Scientist: The target is an Asp23/Gls24 family envelope stress response protein from Veillonellaceae: MSSGGEGKDYVVSQAALEKIVRTAASGTTGVAPDKKVRLTVKQKDGAVTVQIQIAALYGSRLRELALAVQHHTAQAVRDMIGPDALTVDVTIDDIVMPREA

The starting nanobody, numbered sequentially, is: EVQLLESGGGEVQPGGSLRLSCAASGFTLSSYGMSWYRQAPGKQREWVSTITSGGRTLYAESVKGRFTISRDNAKNTLYLQMSSLRAEDTAVYYCAKARYPTMVIGLEGEYDYWGQGTLVTVKP

Here is the predicted structure of the unmutated complex.
Amino acid sequence: MSSGGEGKDYVVSQAALEKIVRTAASGTTGVAPDKKVRLTVKQKDGAVTVQIQIAALYGSRLRELALAVQHHTAQAVRDMIGPDALTVDVTIDDIVMPREA
Amino acid sequence: EVQLLESGGGEVQPGGSLRLSCAASGFTLSSYGMSWYRQAPGKQREWVSTITSGGRTLYAESVKGRFTISRDNAKNTLYLQMSSLRAEDTAVYYCAKARYPTMVIGLEGEYDYWGQGTLVTVKP
């Protein structure tokens, strides 16, 4: 076995992975745009665990919003990293009114 | 046509053991991640265990140390060995096939095929 490049892949830093997750979660329709998304991302042995805390805009269907955040985040992590296993847990911990114009 | 057929459920005393089987047809079982889920009466379906296509195993905290997921590639069959069973393990158990190479645990839309389930009852 002589190929020097075979089996080498780039390494995704913890910071890059967190940015991927934050971008996917905060970009989901119904997530409050001016509230901080809190997240915890862990990588171990080819598995990624993501915990996300979001604030929802008033009037959102909360179950559908949580599922959408889960799916968008799972898609982003799968597409960029391709881990063997992935868990995405979403908690909605606040409901905020849209700002008045 | 993909099919998943669970078997091995039944009644058992607390502390007892059962082995569940999930016979797969229509695809090569070892090419996909596979999971066991369970649904107790009045509760949402919950993840129990996963074996990835590469053979890595993962367990819910509630079953870790008591349940073992495995597969027999020659028989195209997935197993769940359950031991030290408790009343809270009473549920219908389902096996499920991952849609994609990445195993997304806990999102039911990430599985494209599910078995019909097998009932496990642990007597009080």
């Amino acid at each position: 076995m002589s190929s020097g490049g075979e089996g080498k892949d780039y390494v995704v830093s913890q910071a890059a992975l967190e940015k991927i997750v934050r971008t996917a979660a905060s970009g989901t329709t119904g997530v409050a745009p001016d509230k901080k998304v809190r997240l915890t991302v862990k990588q171990k042995d080819g598995a990624v665990t993501v915990q996300i805390q979001i604030a929802a805009l008033y009037g959102s269907r909360l179950r559908e919003l949580a599922l959408a955040v889960q799916h968008h985040t799972a898609q982003a992590v799968r597409d960029m990293i391709g881990p063997d296993a992935l868990t995405v847990d979403v908690t909605i911990d606040d409901i905020v009114m849209p700002r008045e114009a | 046509e993909v099919q998943l057929l669970e078997s091995g459920g039944g009644e058992v005393q607390p502390g007892g053991s059962l082995r569940l089987s999930c016979a797969a047809s229509g695809f090569t079982l070892s090419s996909y991640g596979m999971s066991w889920y369970r649904q107790a009466p009045g509760k949402q379906r919950e993840w129990v265990s996963t074996i990835t296509s590469g053979g890595r195993t993962l367990y819910a905290e509630s079953v870790k140390g008591r349940f073992t997921i495995s597969r027999d590639n020659a028989k195209n069959t997935l197993y769940l060995q359950m031991s030290s069973l408790r009343a809270e393990d009473t549920a219908v158990y389902y096996c499920a096939k991952a849609r994609y190479p990445t195993m997304v645990i806990g999102l039911e839309g990430e599985y494209d095929y599910w078995g019909q389930g097998t009932l496990v009852t642990v007597k009080p």

Colleague: All structures and effects on binding here come from computational assessment of the interface, not from experiments.

Scientist: What does T52→K + L107→I + G109→Y do to the nanobody?

Colleague: It is predicted to be strongly deleterious. Originally, T52 rests against target D84, L107 against target Q70 and H71, and G109 grazes H71. The candidate has no reliable pose, so contacts cannot identify the culprit.

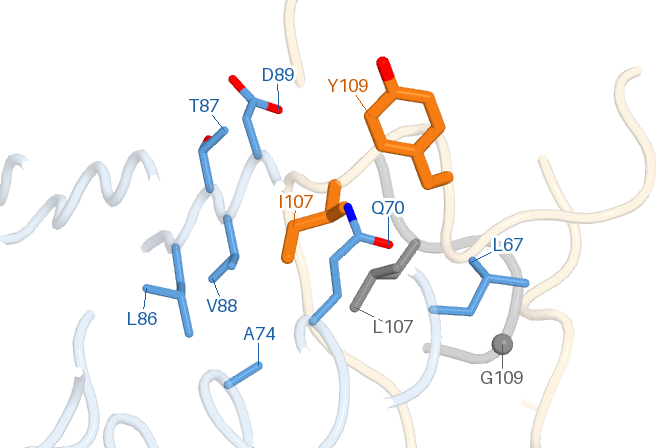
L107→I and G109→Y near target Q70, A74 and L86, with old side chains gray, new ones orange and target residues blue. The close-ups each come from a single predicted structure, whose polar contacts are dashed; the discussion ignores those that don't recur across predictions.

Scientist: And R56→K + L107→V?

Colleague: This pair is predicted to be very damaging. R56, in CDR2, hydrogen-bonds to the target's D45 backbone and forms a salt bridge with D84. Lysine may not span both, and valine shortens residue 107, but the pose is too uncertain to tell.

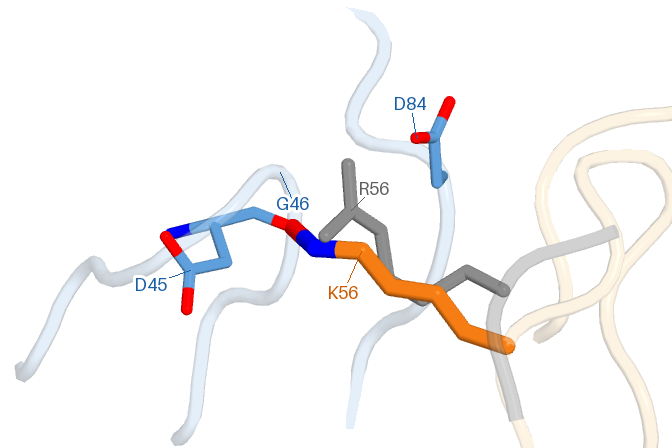
R56→K beside target D45, G46 and D84.

Scientist: What about Y100→H alone?

Colleague: It is predicted to be deleterious. Y100, in CDR3, lies against target R78. Histidine's smaller ring may cover that arginine less well, though no dependable pose emerges.

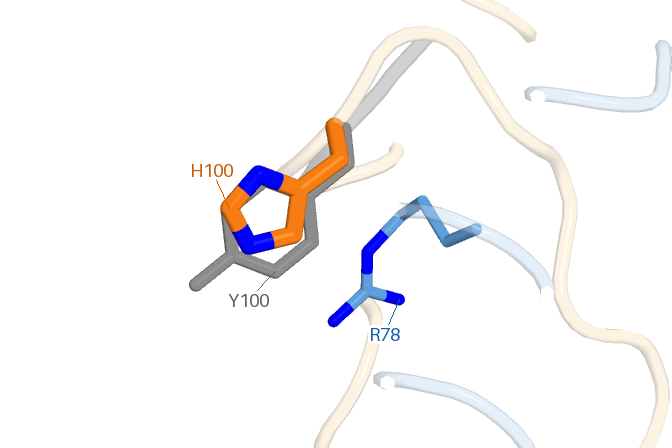
Y100→H beside target R78.

Scientist: How does G54→R + L58→H fare?

Colleague: It is predicted to be strongly beneficial and becomes the reference, the design that further mutations build on. G54 has no steady contact, whereas arginine lies against target D84, plausibly helped by their opposite charges. Residue 58 grazes target A85 before and after, adding a light touch on A47. Neither mutation can be credited alone.

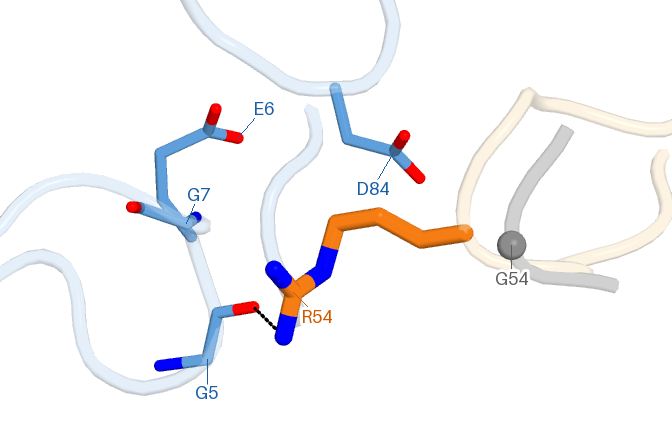
G54→R near target E6 and D84.

Scientist: From there, R54→S + H58→L + G109→D?

Colleague: That is predicted to be damaging. Serine trades arginine's packing for a hydrogen bond to target D84, L58 loses the touch on target A47, and D109 has no steady partner. Binder M103 gains contact with target A85, so these mixed changes don't clearly explain the decline.

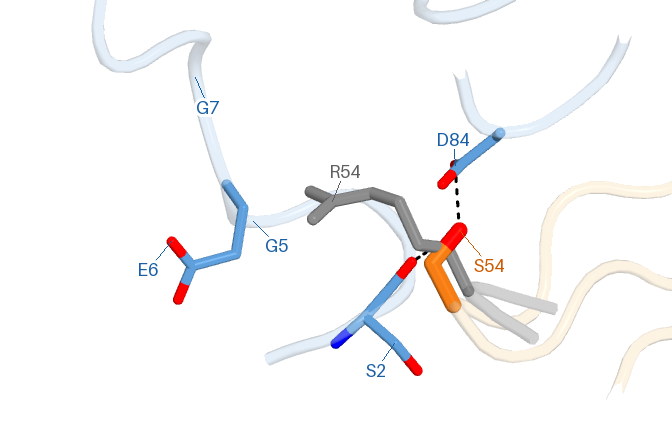
R54→S near target E6 and D84.

Scientist: And R54→S + M103→V + V104→I?

Colleague: This candidate is predicted to be advantageous and is the new reference. S54 hydrogen-bonds to target D84. V103 keeps the backbone hydrogen bonds to target D84 and L86 and adds packing against A85; valine's preference for extended backbones may suit this strand-like pairing. I104 still meets target A74 and L86, and binder E110 now leans on target H71. The individual contributions are unresolved.

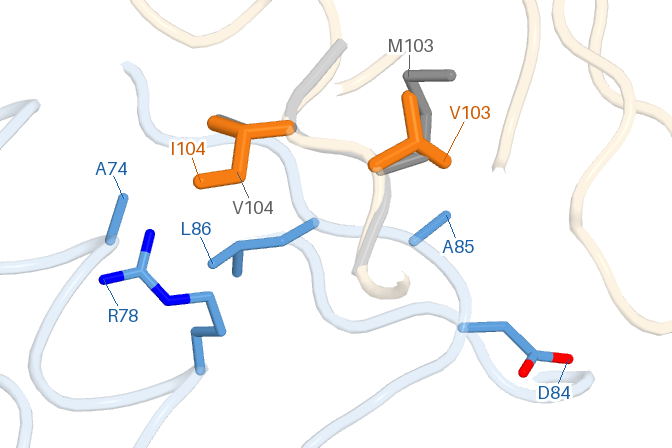
M103→V and V104→I near target A74, D84, A85 and L86.

Scientist: What happens with L107→N?

Colleague: It is predicted to be highly deleterious. Leucine covers Q70 and H71 on the target helix, while the polar asparagine meets only Q70. Binder E110 also stops packing against H71, suggesting that covering this histidine matters.

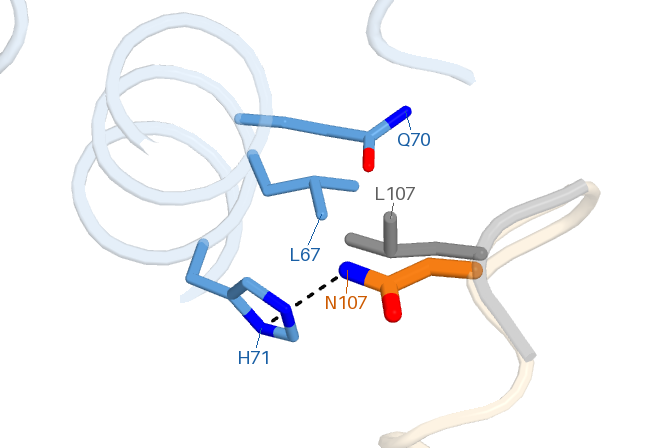
L107→N beside target L67, Q70 and H71.

Scientist: And L107→V by itself?

Colleague: Valine is predicted to be damaging. It retains target Q70 but loses H71. Binder E110 loses its packing and hydrogen bond with H71, and V103 its packing against target A85. Hydrophobicity without leucine's reach seems insufficient.

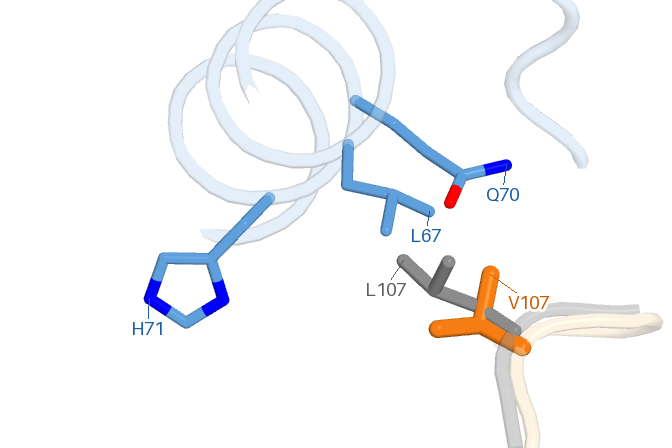
L107→V beside target L67, Q70 and H71.

Scientist: How about R56→K + T102→Q + I105→S?

Colleague: Together they are predicted to be severely deleterious. In the reference, R56 bonds to the target's D45 backbone, T102 nestles against target R78 and P83 while bonding to the P83 backbone, and I105 pairs backbones with target L86. Any of these could suffer, but the candidate cannot be placed reliably.

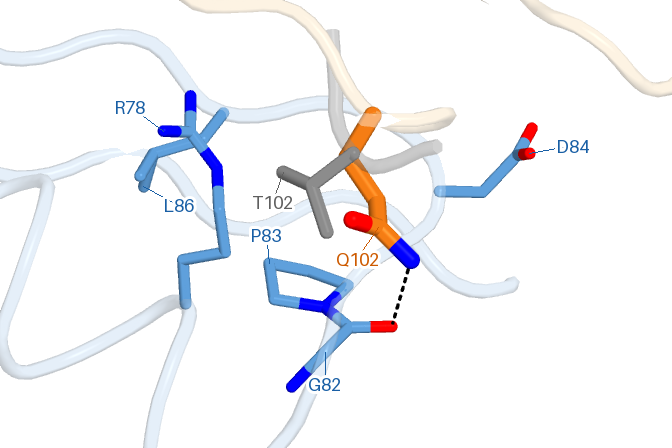
T102→Q near target R78, P83 and D84.

Scientist: And T102→V + I105→V + E110→A?

Colleague: That combination is predicted to be very damaging, with no trustworthy pose. Valine lacks T102's hydroxyl, and alanine cannot form E110's salt bridge with target R78 or its hydrogen bond to H71. Those losses are plausible causes, inseparable here from the shortening of I105.

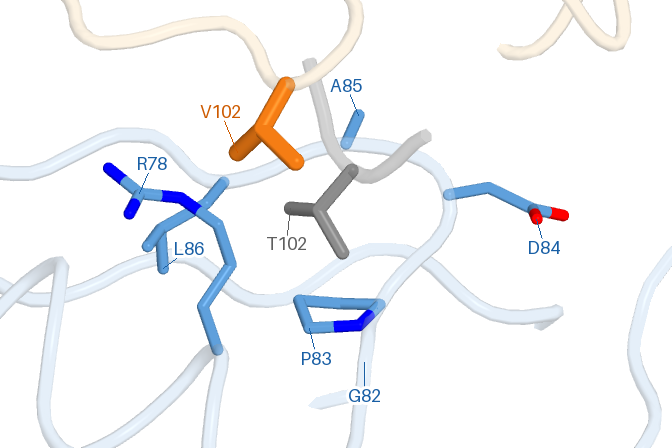
T102→V near target R78, P83 and D84.

Scientist: What does S54→M do?

Colleague: It is predicted to be neutral, so serine stays. The hydrogen bond to target D84 gives way to packing against the same residue, apparently an even exchange.

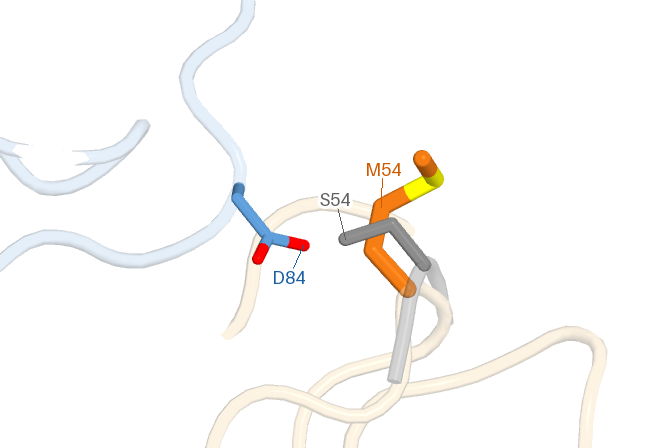
S54→M beside target D84.

Scientist: And I104→V?

Colleague: Restoring valine is predicted to be beneficial, and this becomes the reference. Both residues contact target A74 and L86, so the contacts don't explain the gain; perhaps the smaller one fits more easily between helix and strand. The earlier triple's advantage therefore probably comes from S54, V103 or both.

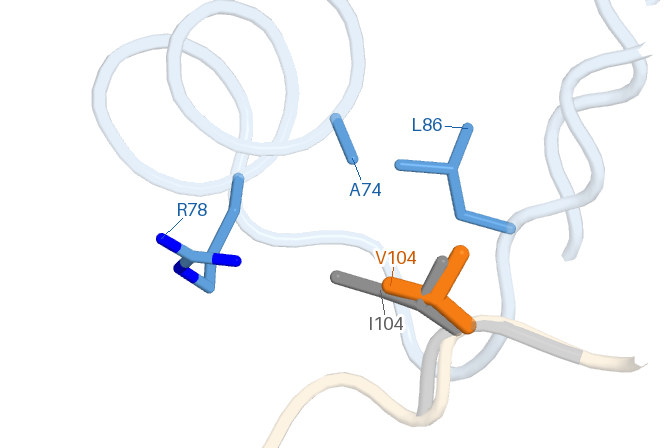
I104→V near target A74, R78 and L86.

Scientist: What about I105→G?

Colleague: Glycine is predicted to be strongly deleterious, leaving the pose uncertain. I105 hydrogen-bonds to target L86 through its backbone, which glycine also has. The branched side chain may therefore serve to hold that backbone extended.

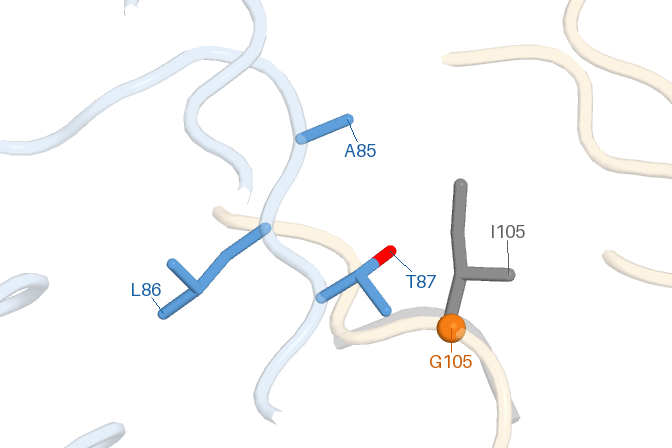
I105→G near target A85, L86 and T87.

Scientist: How does L107→Q compare?

Colleague: It is predicted to be damaging. Glutamine stays against target Q70 and adds a hydrogen bond to its backbone, but leaves H71. Binder E110 loses its H71 contacts too, and V103 its packing against target A85. The new bond apparently doesn't compensate.

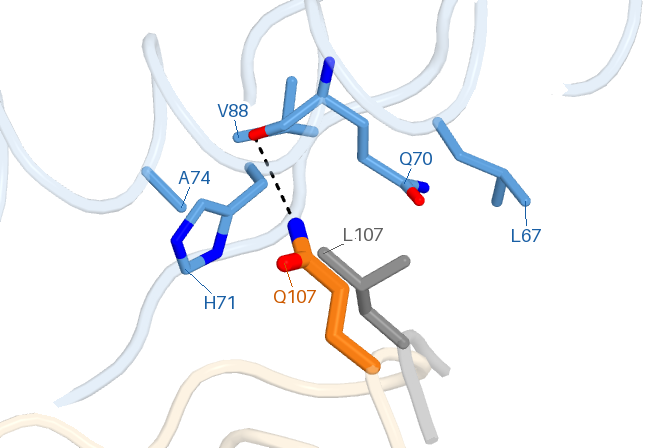
L107→Q near target L67, Q70 and H71.

Scientist: And R56→K + L107→E + E110→N?

Colleague: These are predicted to be highly deleterious. K56 still touches target D45 but loses the backbone bond. E107 bonds to target H71 while leaving Q70, and N110 gives up H71 and replaces the salt bridge to target R78 with a hydrogen bond. Binder T52, V103 and V104 also lose contacts, so the harm looks widespread.

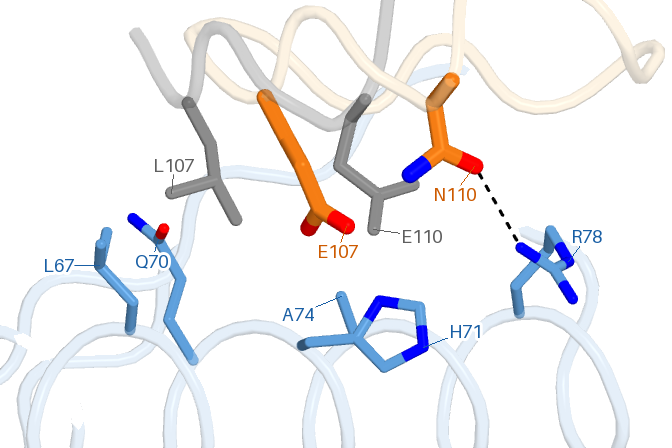
L107→E and E110→N near target Q70, H71 and R78.

Scientist: What about L107→Y?

Colleague: Tyrosine is predicted to be severely damaging. It loses target Q70 and only skims H71, and binder E110 no longer packs against that histidine. The ring is probably the wrong shape for leucine's place on the helix.

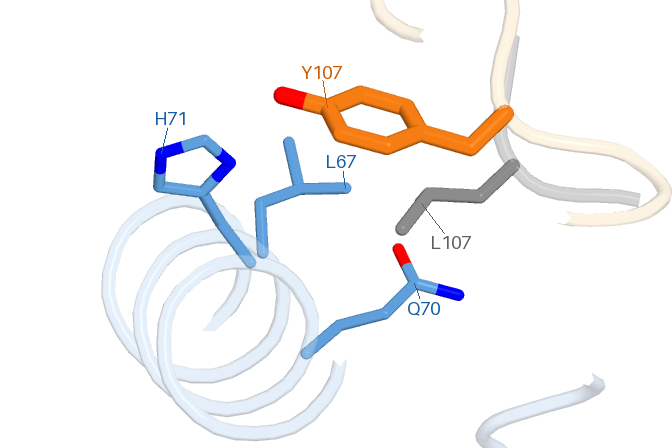
L107→Y beside target L67, Q70 and H71.

Scientist: And Y100→G + G109→D?

Colleague: The pair is predicted to be deleterious. Glycine removes the ring lying against target R78, while D109 merely brushes target H71, as G109 does. Binder T52 loses its hydrogen bond to target D84, and V103 and V104 their packing against target A85 and L86. Losing the ring may matter most, but this candidate doesn't isolate it.

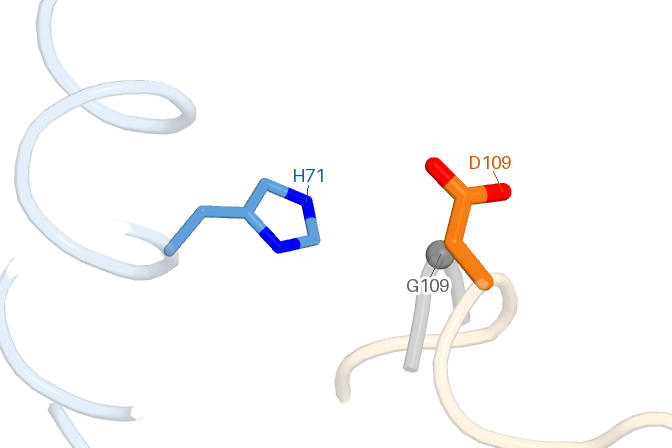
G109→D beside target H71.

Scientist: What does L107→I + E110→I give?

Colleague: It is predicted to be very damaging, with no credible pose. Residue 110 loses the charge that pairs with target R78, and residue 107 branches closer to its backbone, possibly fitting target Q70 and H71 less well.

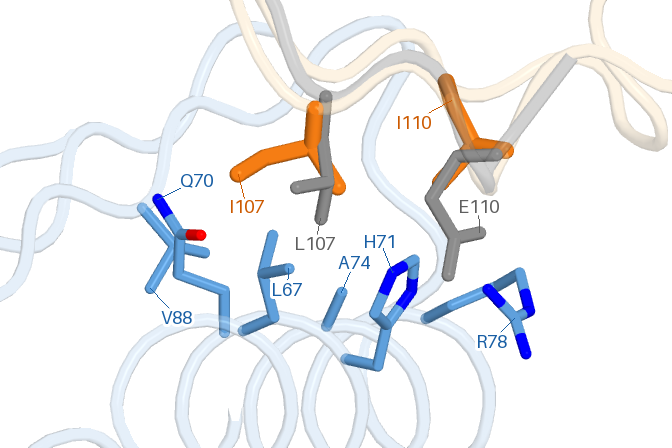
L107→I and E110→I laid onto the earlier design's pose, near target Q70, H71 and R78.

Scientist: Which design comes out best overall?

Colleague: The reference carrying G54→S + L58→H + M103→V relative to the start. Together these are predicted to be strongly advantageous, with a confidently modelled interface. Its sequence is: EVQLLESGGGEVQPGGSLRLSCAASGFTLSSYGMSWYRQAPGKQREWVSTITSSGRTHYAESVKGRFTISRDNAKNTLYLQMSSLRAEDTAVYYCAKARYPTVVIGLEGEYDYWGQGTLVTVKP

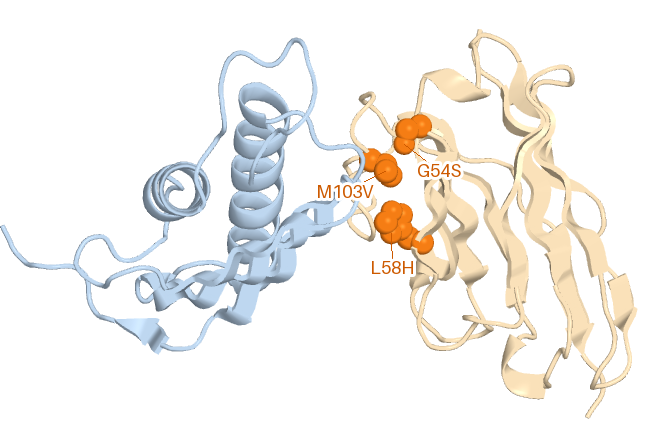
The final complex, with the target pale blue, the binder pale orange and side chains differing from the start as orange spheres.

Scientist: So what does this target want from a binder?

Colleague: The predictions favor a CDR3 whose backbone pairs with target D84 and L86, using beta-branched V103 and I105, with compact V104 against target A74 and L86. Along the target helix, they favor leucine at binder position 107 across Q70 and H71, and glutamate at 110 linking H71 and R78. The binder's aromatic Y100 and small, polar T102 also meet R78.

In CDR2, they favor T52 and S54 hydrogen-bonding to target D84 and R56 reaching target D45. Methionine is tolerated at 54, and H58's own contribution is unresolved.

They disfavor glycine at binder position 105, histidine at 100, and shorter, polar or aromatic replacements at 107. Mutations at 52, 56, 102, 109 and 110 also warrant caution, though that evidence comes only from combinations.